# Reviewing a nanobody against an Agarivorans NlpE-family domain

A tryptophan on a β-strand is the landmark of this site on an NlpE C-terminal OB domain-containing protein from unclassified Agarivorans. An aspartate and a glutamine flank it, a loop follows, and a nearby helix presents a tyrosine and acidic side chains. The binder is a 117-residue nanobody, numbered sequentially rather than by an antibody scheme.

Target sequence: MPYRYYSLLCTLISISSLVSCAPQTSPIKGSFVFGHEAREFIPCGGEALWWQAEPLVTAELLEYYRANIAKPYQAIYVTVQGERLAAQVDGFASEYPAVFEINRVIDWQLTVPSNCQSPQY

Starting nanobody: QVQLQESGGGLVQAGGSLRLSCKASGISVSSNIMTWYRQAPGKERELVALIKTSGSTSTVDSVKGRFTISRDNVQNTVYLEMNNLKPEDTAVYYCNAFDTRTSENYWGQGTQVTVSS

Predicted starting complex, target first:
Amino acid sequence: MPYRYYSLLCTLISISSLVSCAPQTSPIKGSFVFGHEAREFIPCGGEALWWQAEPLVTAELLEYYRANIAKPYQAIYVTVQGERLAAQVDGFASEYPAVFEINRVIDWQLTVPSNCQSPQY
Amino acid sequence: QVQLQESGGGLVQAGGSLRLSCKASGISVSSNIMTWYRQAPGKERELVALIKTSGSTSTVDSVKGRFTISRDNVQNTVYLEMNNLKPEDTAVYYCNAFDTRTSENYWGQGTQVTVSS
């Protein structure tokens, strides 16, 4: 589809019904770690980021992870929506080049696929 | 009191099919992450498939395309449909419920699946 035609339709729909024009971000797949003082998200083929989220956004995932992930700091595979924010200056997050704010968890799988390998391993 | 009762196991030839059922009481299958695990003799228990509270599912690669987890909220039952069974699928299959609000796990007693070559 031509980008110009799609943009025009989206603009008109947005005026009358704002929800249909706003897929806010494309979903991003990557490895995900949660633990005591550990919050790592690595987009497939990308650099490691510190992730953060409002509590309700990740509630089901984190409760399952905390209770049922057998190995400490085991990476799992997530599909999320969110945005990259500036690096934090303090705390454990400051070890990362940026922060990834997770706005939605679309899916998670227990095994990271080989085509989404963590760097170095 | 929470109880999970598995059924539908048995002996089947390779290439065959079985459907496991897990009838729940004391909880709702729609409000828990429902999971099938299996344990073969001499092996560690392993996750096979789960269905999240949203209804979305996850399966491990070794059974992807062959096993399907589903649920019936009216019957309060979770199913595992197993197709194209292989001898390596031989195990005791366990139903598990995880309540994300209380962090409690509930387990059934298991049902034996034996796949002959």
């Amino acid at each position: 589809m031509p980008y110009r035609y799609y943009s025009l339709l989206c603009t008109l729909i947005s005026i009358s019904s704002l929800v249909s024009c706003a897929p806010q971000t494309s979903p991003i797949k990557g490895s995900f770690v949660f633990g005591h003082e550990a919050r790592e998200f690595i987009p497939c083929g990308g650099e490691a980021l510190w992730w953060q989220a409002e509590p309700l956004v990740t509630a089901e995932l984190l409760e399952y992870y905390r209770a049922n992930i057998a190995k400490p700091y085991q990476a799992i595979y997530v599909t999320v929506q969110g945005e990259r924010l500036a690096a934090q200056v303090d705390g454990f997050a400051s070890e990362y080049p940026a922060v990834f704010e997770i706005n939605r968890v679309i899916d998670w799988q227990l095994t990271v696929p080989s085509n989404c390998q963590s760097p170095q391993y | 009191q929470v109880q999970l009762q598995e059924s539908g196991g048995g002996l089947v030839q390779a290439g065959g099919s079985l459907r496991l059922s897990c009838k729940a009481s004391g909880i709702s299958v729609s409000s828990n992450i429902m999971t099938w695990y299996r344990q073969a003799p001499g092996k560690e228990r392993e996750l096979v498939a789960l269905i999240k509270t949203s209804g979305s599912t996850s399966t491990v690669d070794s059974v992807k395309g062959r096993f399907t987890i589903s649920r019936d909220n009216v019957q309060n039952t979770v199913y595992l449909e197993m197709n194209n069974l292989k001898p390596e699928d031989t195990a005791v299959y366990y139903c598990n419920a995880f309540d994300t609000r209380t962090s409690e796990n509930y387990w059934g007693q298991g049902t034996q699946v034996t796949v002959s070559s």

Every structure here is predicted, and every verdict on binding is computed from those structures rather than measured.

In the starting model, the binder's CDR2 meets the target's strand at Asp107, Trp108 and Gln109, while CDR3 lies along the target's helix from Glu60 to Asn68. The binder's Ile33 and Leu50 each reach both elements, touching Tyr64 and Trp108. This design is the first lead, and each candidate is built on the current lead and compared with it.

## Thr57→Pro + Thr100→Ser

If Thr57→Pro + Thr100→Ser is engineered into this binder, the target is predicted to find it a tighter partner. In CDR2, Thr57 only grazes the target's Gln109, whereas Pro57 hydrogen-bonds to it through the backbone. Proline restricts backbone motion and may hold the loop in a suitable shape. In CDR3, Ser100 keeps the threonine's contact with the target's Glu60 and adds Glu63. Neither mutation can be credited alone, and both carry forward.

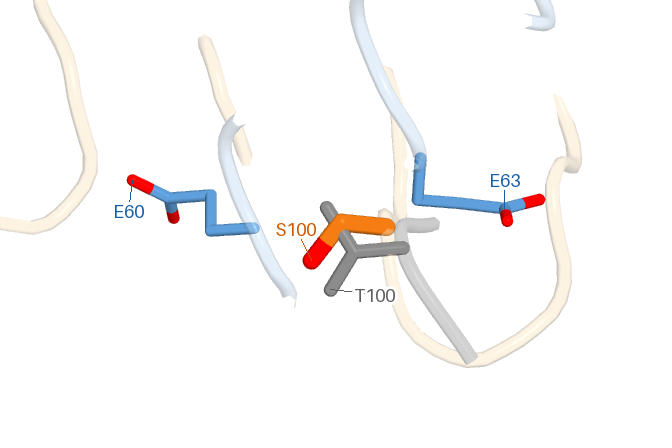
Thr100→Ser beside the target's Glu60 and Glu63, with the old side chain gray, the new one orange and target residues blue. The close-ups each come from a single predicted structure, whose polar contacts are dashed; the text goes by what most predictions agree on, which may be fewer bonds.

## Ser100→Phe

Assessed in the model, Ser100→Phe outperforms the current lead. The phenylalanine still lies against the target's Glu60 and Glu63 and extends to Ala59, while the binder's Thr53 gains a backbone hydrogen bond to Glu60. The ring may cover more of the helix, including the nonpolar stems of the glutamates. Phe100 joins the lead.

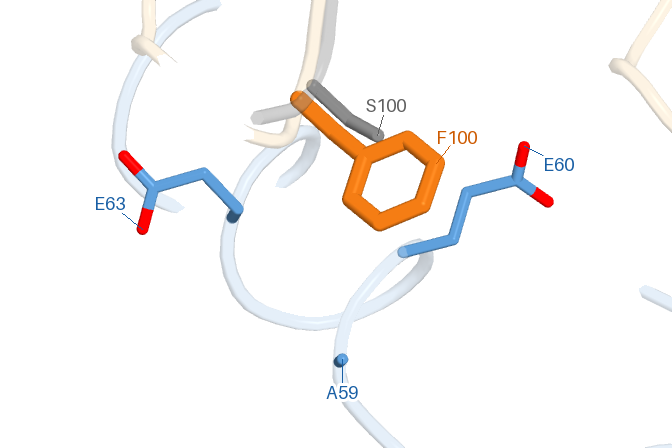
Ser100→Phe with the target's Ala59, Glu60 and Glu63.

## Leu50→Val

If Leu50→Val is applied, predicted binding goes up. Both versions of this CDR2 residue nestle against the target's Tyr64, Trp108 and Leu110, so the differences lie around it. The binder's Thr35 now hydrogen-bonds to Tyr64, its Tyr37 does the same to Asn68, and its Ser58 rests against Leu110. Meanwhile Ile33 loses the target's Trp108, and Phe100 loses Ala59. A shorter hydrophobic side chain plausibly lets the surrounding surfaces settle together. Val50 is retained.

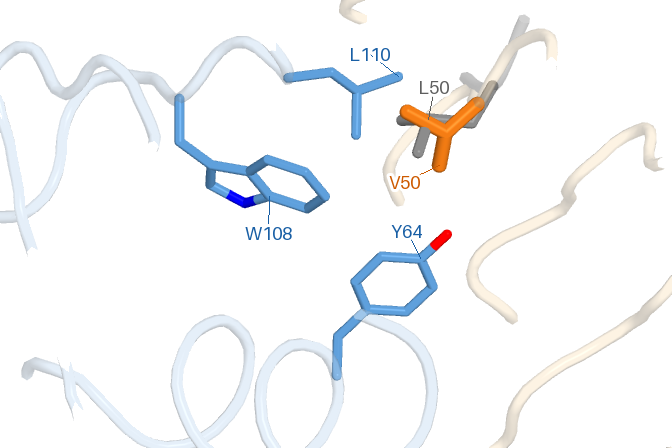
Leu50→Val among the target's Tyr64, Trp108 and Leu110.

## Phe100→Ser + Arg101→Leu

With Phe100→Ser + Arg101→Leu engineered in, the target is expected to find the binder an essentially unchanged partner. In the current lead, Phe100 rests only on the target's Glu60, and serine does likewise, although the binder's Thr53 loses its backbone hydrogen bond there. Neither arginine nor leucine at CDR3 position 101 engages the target consistently. The lead keeps Phe100 and Arg101.

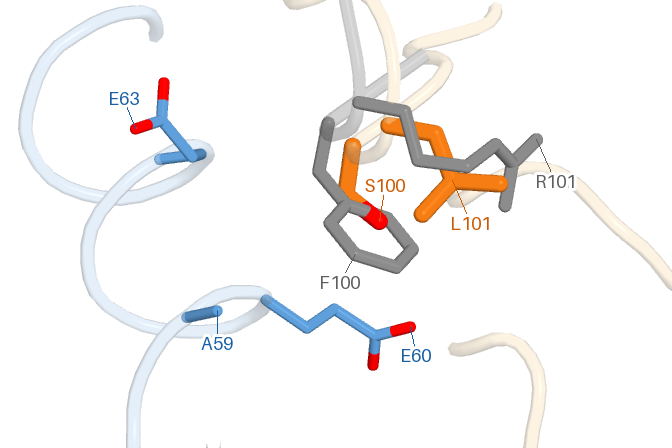
Phe100→Ser + Arg101→Leu near the target's Ala59, Glu60 and Glu63.

## Val50→Gly + Ser103→Thr

Assessed together, Val50→Gly + Ser103→Thr fall far below the current lead in predicted binding. The complex cannot be modelled with confidence, so no new contacts can be read. Glycine removes the side chain that meets the target's Tyr64, Trp108 and Leu110, and threonine adds a methyl group where Ser103 hydrogen-bonds to the target's Glu63. An emptied hydrophobic contact is a plausible cause, but this pair cannot separate the effects. Both are dropped.

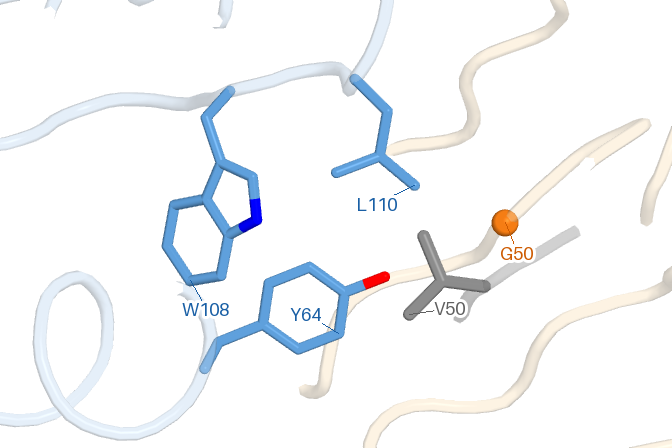
Val50→Gly with the target's Tyr64, Trp108 and Leu110.

## Phe100→Ser

If Phe100→Ser is applied by itself, computed binding stays about flat. Serine again keeps contact with the target's Glu60, and the binder's Thr53 again loses its backbone hydrogen bond. The ring's earlier advantage appears to depend on context: with Val50 present, it no longer reaches the target's Ala59 or Glu63. The lead is unchanged.

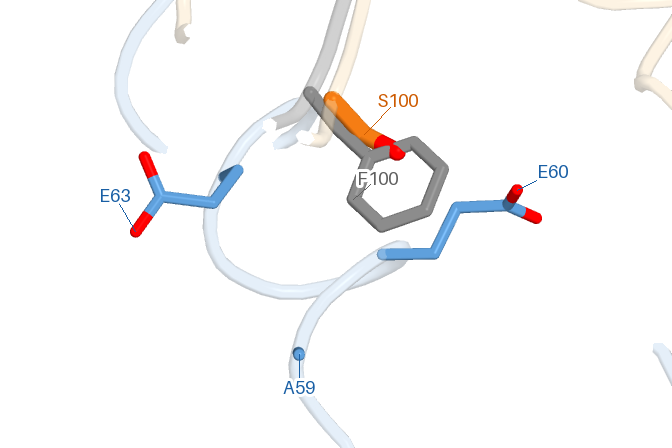
Phe100→Ser beside the target's Ala59, Glu60 and Glu63.

## Ser58→Asp

Engineering in Ser58→Asp gives the target a looser predicted partner. Ser58, in CDR2, hydrogen-bonds to the target's Gln109 and to the backbone of Leu110. Aspartate still touches both and keeps the backbone bond, but loses the bond to Gln109. The disturbance spreads: the binder's Val50 separates from Trp108 and Leu110, and its Thr35 no longer bonds to Tyr64, though Phe100 regains the target's Ala59. A larger, charged group that normally cannot donate a hydrogen bond seems a poor fit here. Ser58 stays.

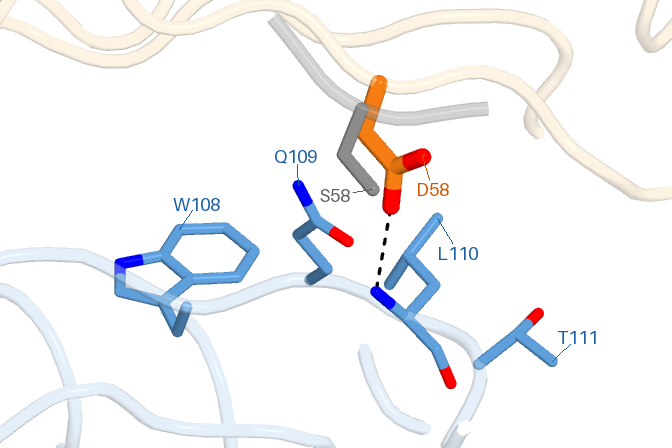
Ser58→Asp along the target's Trp108, Gln109, Leu110 and Thr111.

## Ser58→Val

On assessment, Ser58→Val underperforms the current lead by a large predicted margin. No reliable binding arrangement emerges. Valine lacks the hydroxyl that serine offers the target's Gln109 and Leu110, and its branched shape may crowd them. Together with the aspartate result, this suggests a position suited to a small, neutral, polar residue. Valine is not adopted.

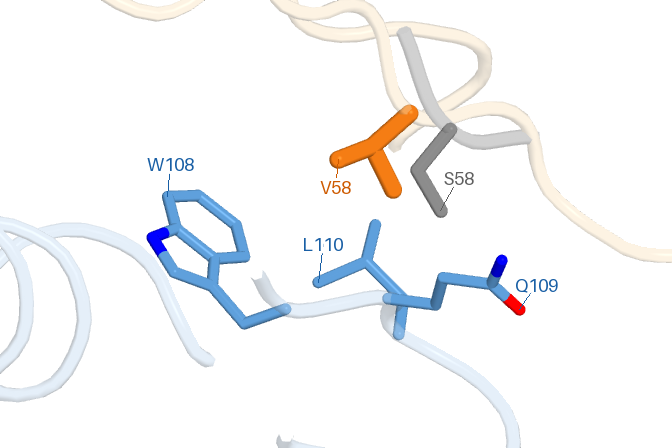
Ser58→Val against the target's Trp108, Gln109 and Leu110.

## Ser56→Asp

If Ser56→Asp is applied, binding is expected to go down. This CDR2 serine hydrogen-bonds to the target's Asp107. The mutation replaces that bond with a negative charge close to another negative charge, and repulsion is the likely cost. The lead keeps Ser56.

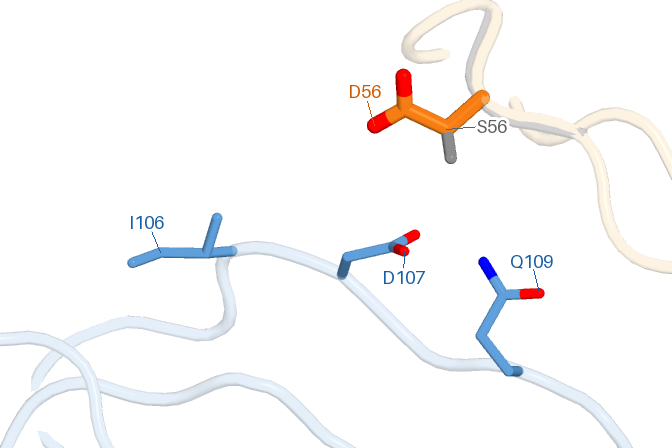
Ser56→Asp near the target's Ile106, Asp107 and Gln109.

## Ile33→His + Thr53→Lys

If Ile33→His + Thr53→Lys is engineered into the binder, the target is predicted to find it a far looser partner. In CDR1, Ile33 lies against the target's Glu60 and Tyr64; histidine hydrogen-bonds to Glu60 and touches Tyr64 and Trp108. In CDR2, lysine forms a salt bridge with Glu60, replacing Thr53's close packing and its side-chain and backbone hydrogen bonds.

Farther away, the binder's Leu47 reaches the target's Asn68 and its Thr59 gains a backbone hydrogen bond to Thr111, while Pro57 loses its bond to Gln109. These changes suggest a shifted fit that the salt bridge does not compensate for. Neither mutation can be singled out, and neither is kept.

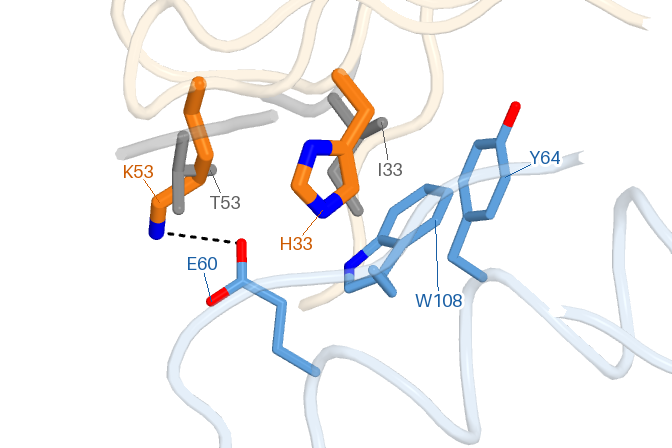
Ile33→His + Thr53→Lys with the target's Glu60, Tyr64 and Trp108.

## Phe98→Tyr

Assessed computationally, Phe98→Tyr underperforms the current lead. This CDR3 ring sits on the target's Glu63, Tyr64 and Ala67. Tyrosine preserves those contacts and adds hydrogen bonds to Glu63's side chain and backbone, while the binder's Phe100 picks up Ala59. The contacts do not explain the decline, although partly burying a hydroxyl may cost more than its bonds return. Phe98 remains.

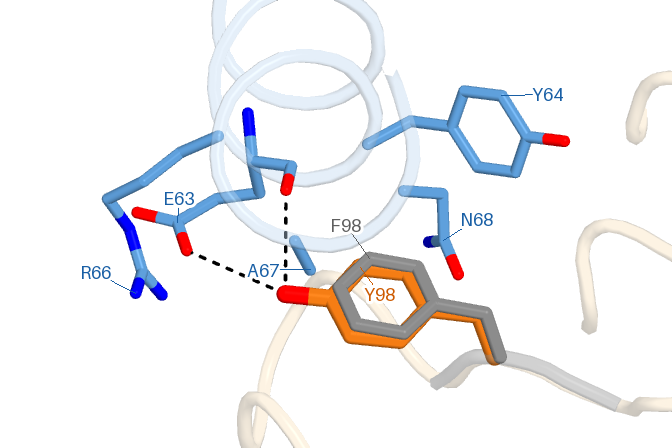
Phe98→Tyr on the target's helix at Glu63, Tyr64, Arg66, Ala67 and Asn68.

## Phe98→Tyr + Ser103→Gly

Apply Phe98→Tyr + Ser103→Gly, and modelled binding goes down. Tyr98 keeps the ring's packing and bonds to the backbone of the target's Glu63, and the binder's Phe100 again reaches Ala59. Gly103 gives up serine's hydrogen bond to Glu63 and makes no lasting contact. Since tyrosine alone is already unfavorable, the decline need not come from glycine. Both mutations are set aside.

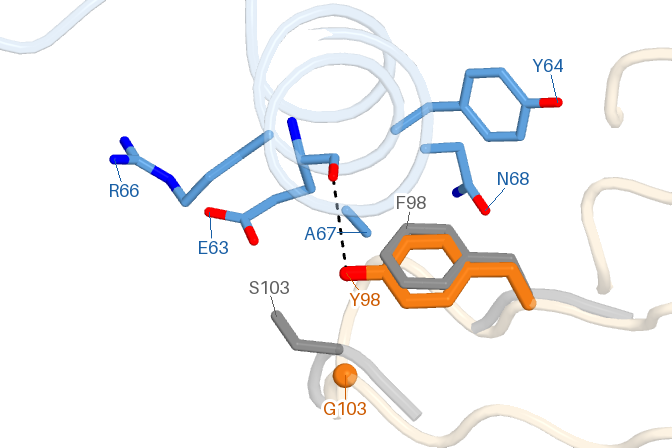
Phe98→Tyr + Ser103→Gly near the target's Glu63, Tyr64, Ala67 and Asn68.

## Ser103→Ala

With Ser103→Ala engineered in, the target's predicted hold on the binder is about the same. Alanine cannot make serine's hydrogen bond to the target's Glu63 and merely brushes it. That CDR3 bond appears to contribute little, perhaps because water can satisfy the glutamate equally well. The lead retains serine.

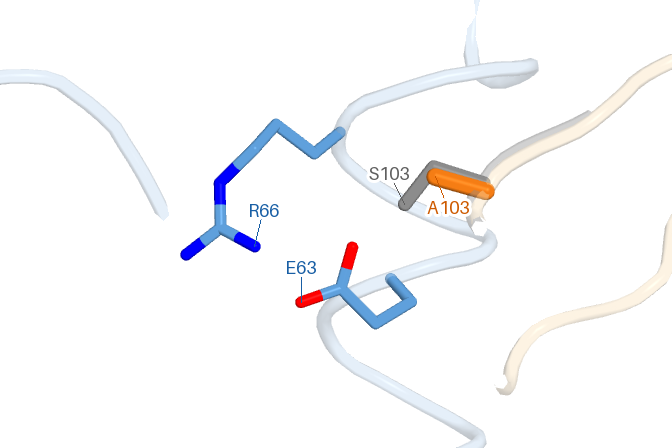
Ser103→Ala beside the target's Glu63 and Arg66.

## Val50→Ala

In the modelled comparison, Val50→Ala underperforms the current lead. Valine fits against the target's Tyr64, Trp108 and Leu110, but alanine's methyl group scarcely reaches them. Shortening leucine to valine helps, yet going further seems to leave this hydrophobic space underfilled. Val50 stays.

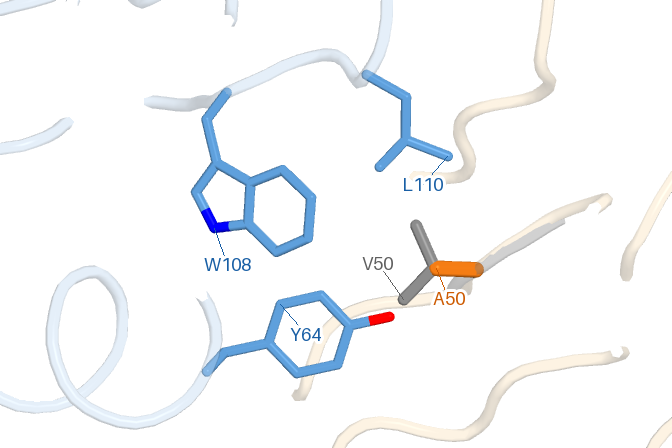
Val50→Ala among the target's Tyr64, Trp108 and Leu110.

## Val50→Leu + Phe98→Leu

If Val50→Leu + Phe98→Leu is applied, predicted binding drops sharply. Leu50 still contacts the target's Tyr64, Trp108 and Leu110, and Leu98 still contacts Glu63, Tyr64 and Ala67. The binder's Ile33 regains Trp108, while Thr53 loses its backbone bond to Glu60. Such similar contacts say little about so large a drop. Restoring Leu50 undoes a favorable mutation, and losing the flat ring at 98 may add to the cost, but that change is not isolated. Neither carries forward.

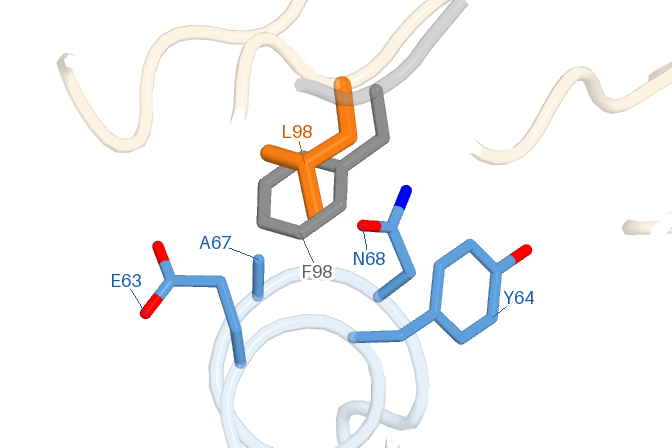
Phe98→Leu against the target's Glu63, Tyr64, Ala67 and Asn68.

## Ser28→Ile

If Ser28→Ile is engineered in, the target is expected to find the binder much the same partner. Neither side chain at this CDR1 position has a stable contact with the target, so the added hydrophobic surface has nothing evident to cover. The binder's Phe100 regains the target's Ala59 without clear benefit. The lead keeps Ser28.

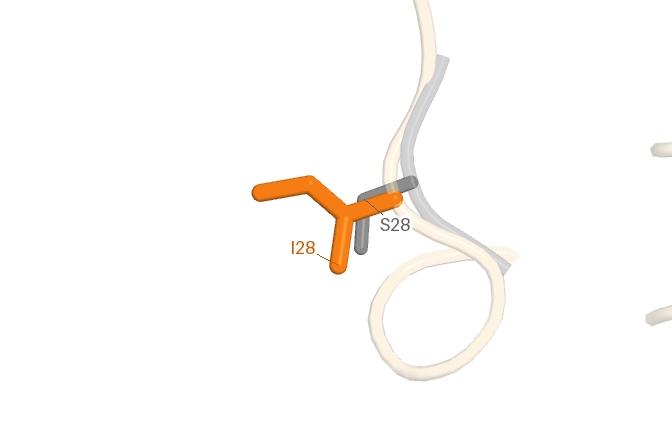
Ser28→Ile, with no target residue near enough to be drawn.

## Phe100→Asn

Assessed by prediction, Phe100→Asn falls short of the current lead. Asparagine still rests on the target's Glu60, and the binder's Thr53 loses its backbone hydrogen bond. Serine at 100 loses that same bond without penalty, so neither this loss nor polarity alone accounts for the result. The contacts leave it unexplained, and Phe100 stays.

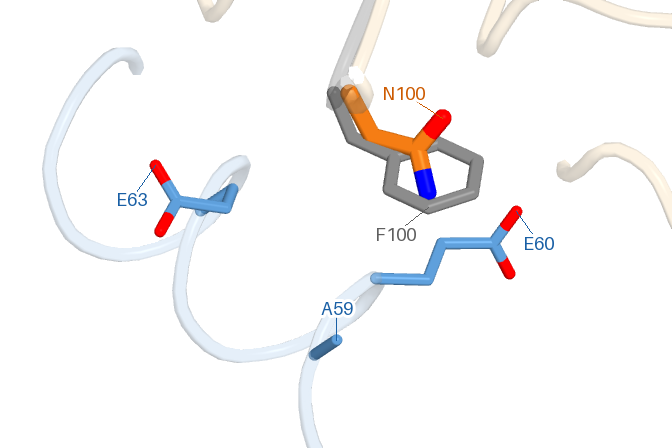
Phe100→Asn with the target's Ala59, Glu60 and Glu63.

## Val50→Tyr

If Val50→Tyr is applied, computed binding falls steeply. The model finds no dependable placement for the binder. Valine already outperforms leucine against the target's Tyr64, Trp108 and Leu110, so a bulky, rigid ring probably overfills the space. Tyrosine is not adopted.

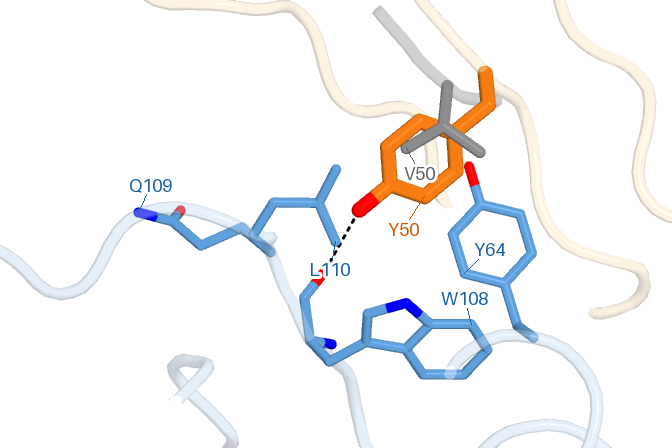
Val50→Tyr with the target's Tyr64, Trp108, Gln109 and Leu110.

## The resulting design

The best design overall carries Leu50→Val + Thr57→Pro + Thr100→Phe. Its predicted binding is far better than that of the starting nanobody, and its interface is modelled with confidence.

Final nanobody: QVQLQESGGGLVQAGGSLRLSCKASGISVSSNIMTWYRQAPGKERELVAVIKTSGSPSTVDSVKGRFTISRDNVQNTVYLEMNNLKPEDTAVYYCNAFDFRTSENYWGQGTQVTVSS

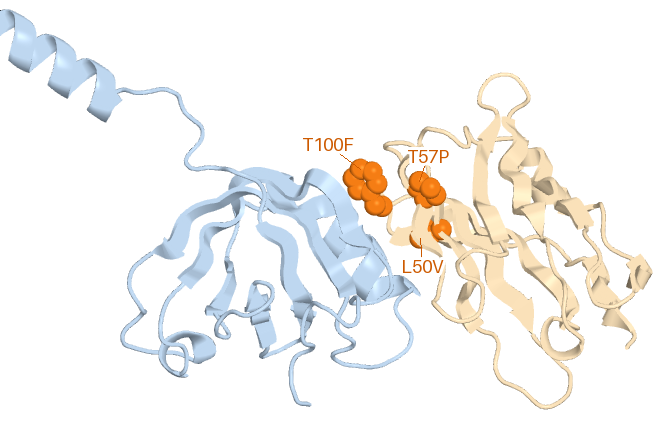
The whole final complex, with the target pale blue, the binder pale orange and the side chains that differ from the start as orange spheres.

## What this target wants from a binder

The predictions favor a compact hydrophobic residue at binder position 50, facing the target's Tyr64, Trp108 and Leu110. Valine fits best among those tried: alanine seems too small, leucine somewhat too large and tyrosine far too bulky. Around it, the binder's Thr35 and Tyr37 hydrogen-bond to the target's Tyr64 and Asn68.

Along the target's strand, the models favor small, neutral hydroxyl side chains: binder Ser56 for Asp107, and Ser58 for Gln109 and the Leu110 backbone. Avoid aspartate at either position and valine at 58. The binder's Lys52, never varied, supplies a salt bridge to Asp107. Its Pro57 bonds to Gln109 through the backbone, though its benefit is not tested alone.

On the target's helix, the predictions prefer phenylalanine to tyrosine at binder position 98, and prefer Ile33 with Thr53 to the histidine and lysine pair near Glu60. In both cases, new polar contacts accompany weaker predicted binding. With Val50 in place, binder position 100 accepts phenylalanine or serine but disfavors asparagine. Positions 28, 101 and 103 appear to carry little of the interface, so the fit at 50, 56, 58 and 98 is the first thing to preserve.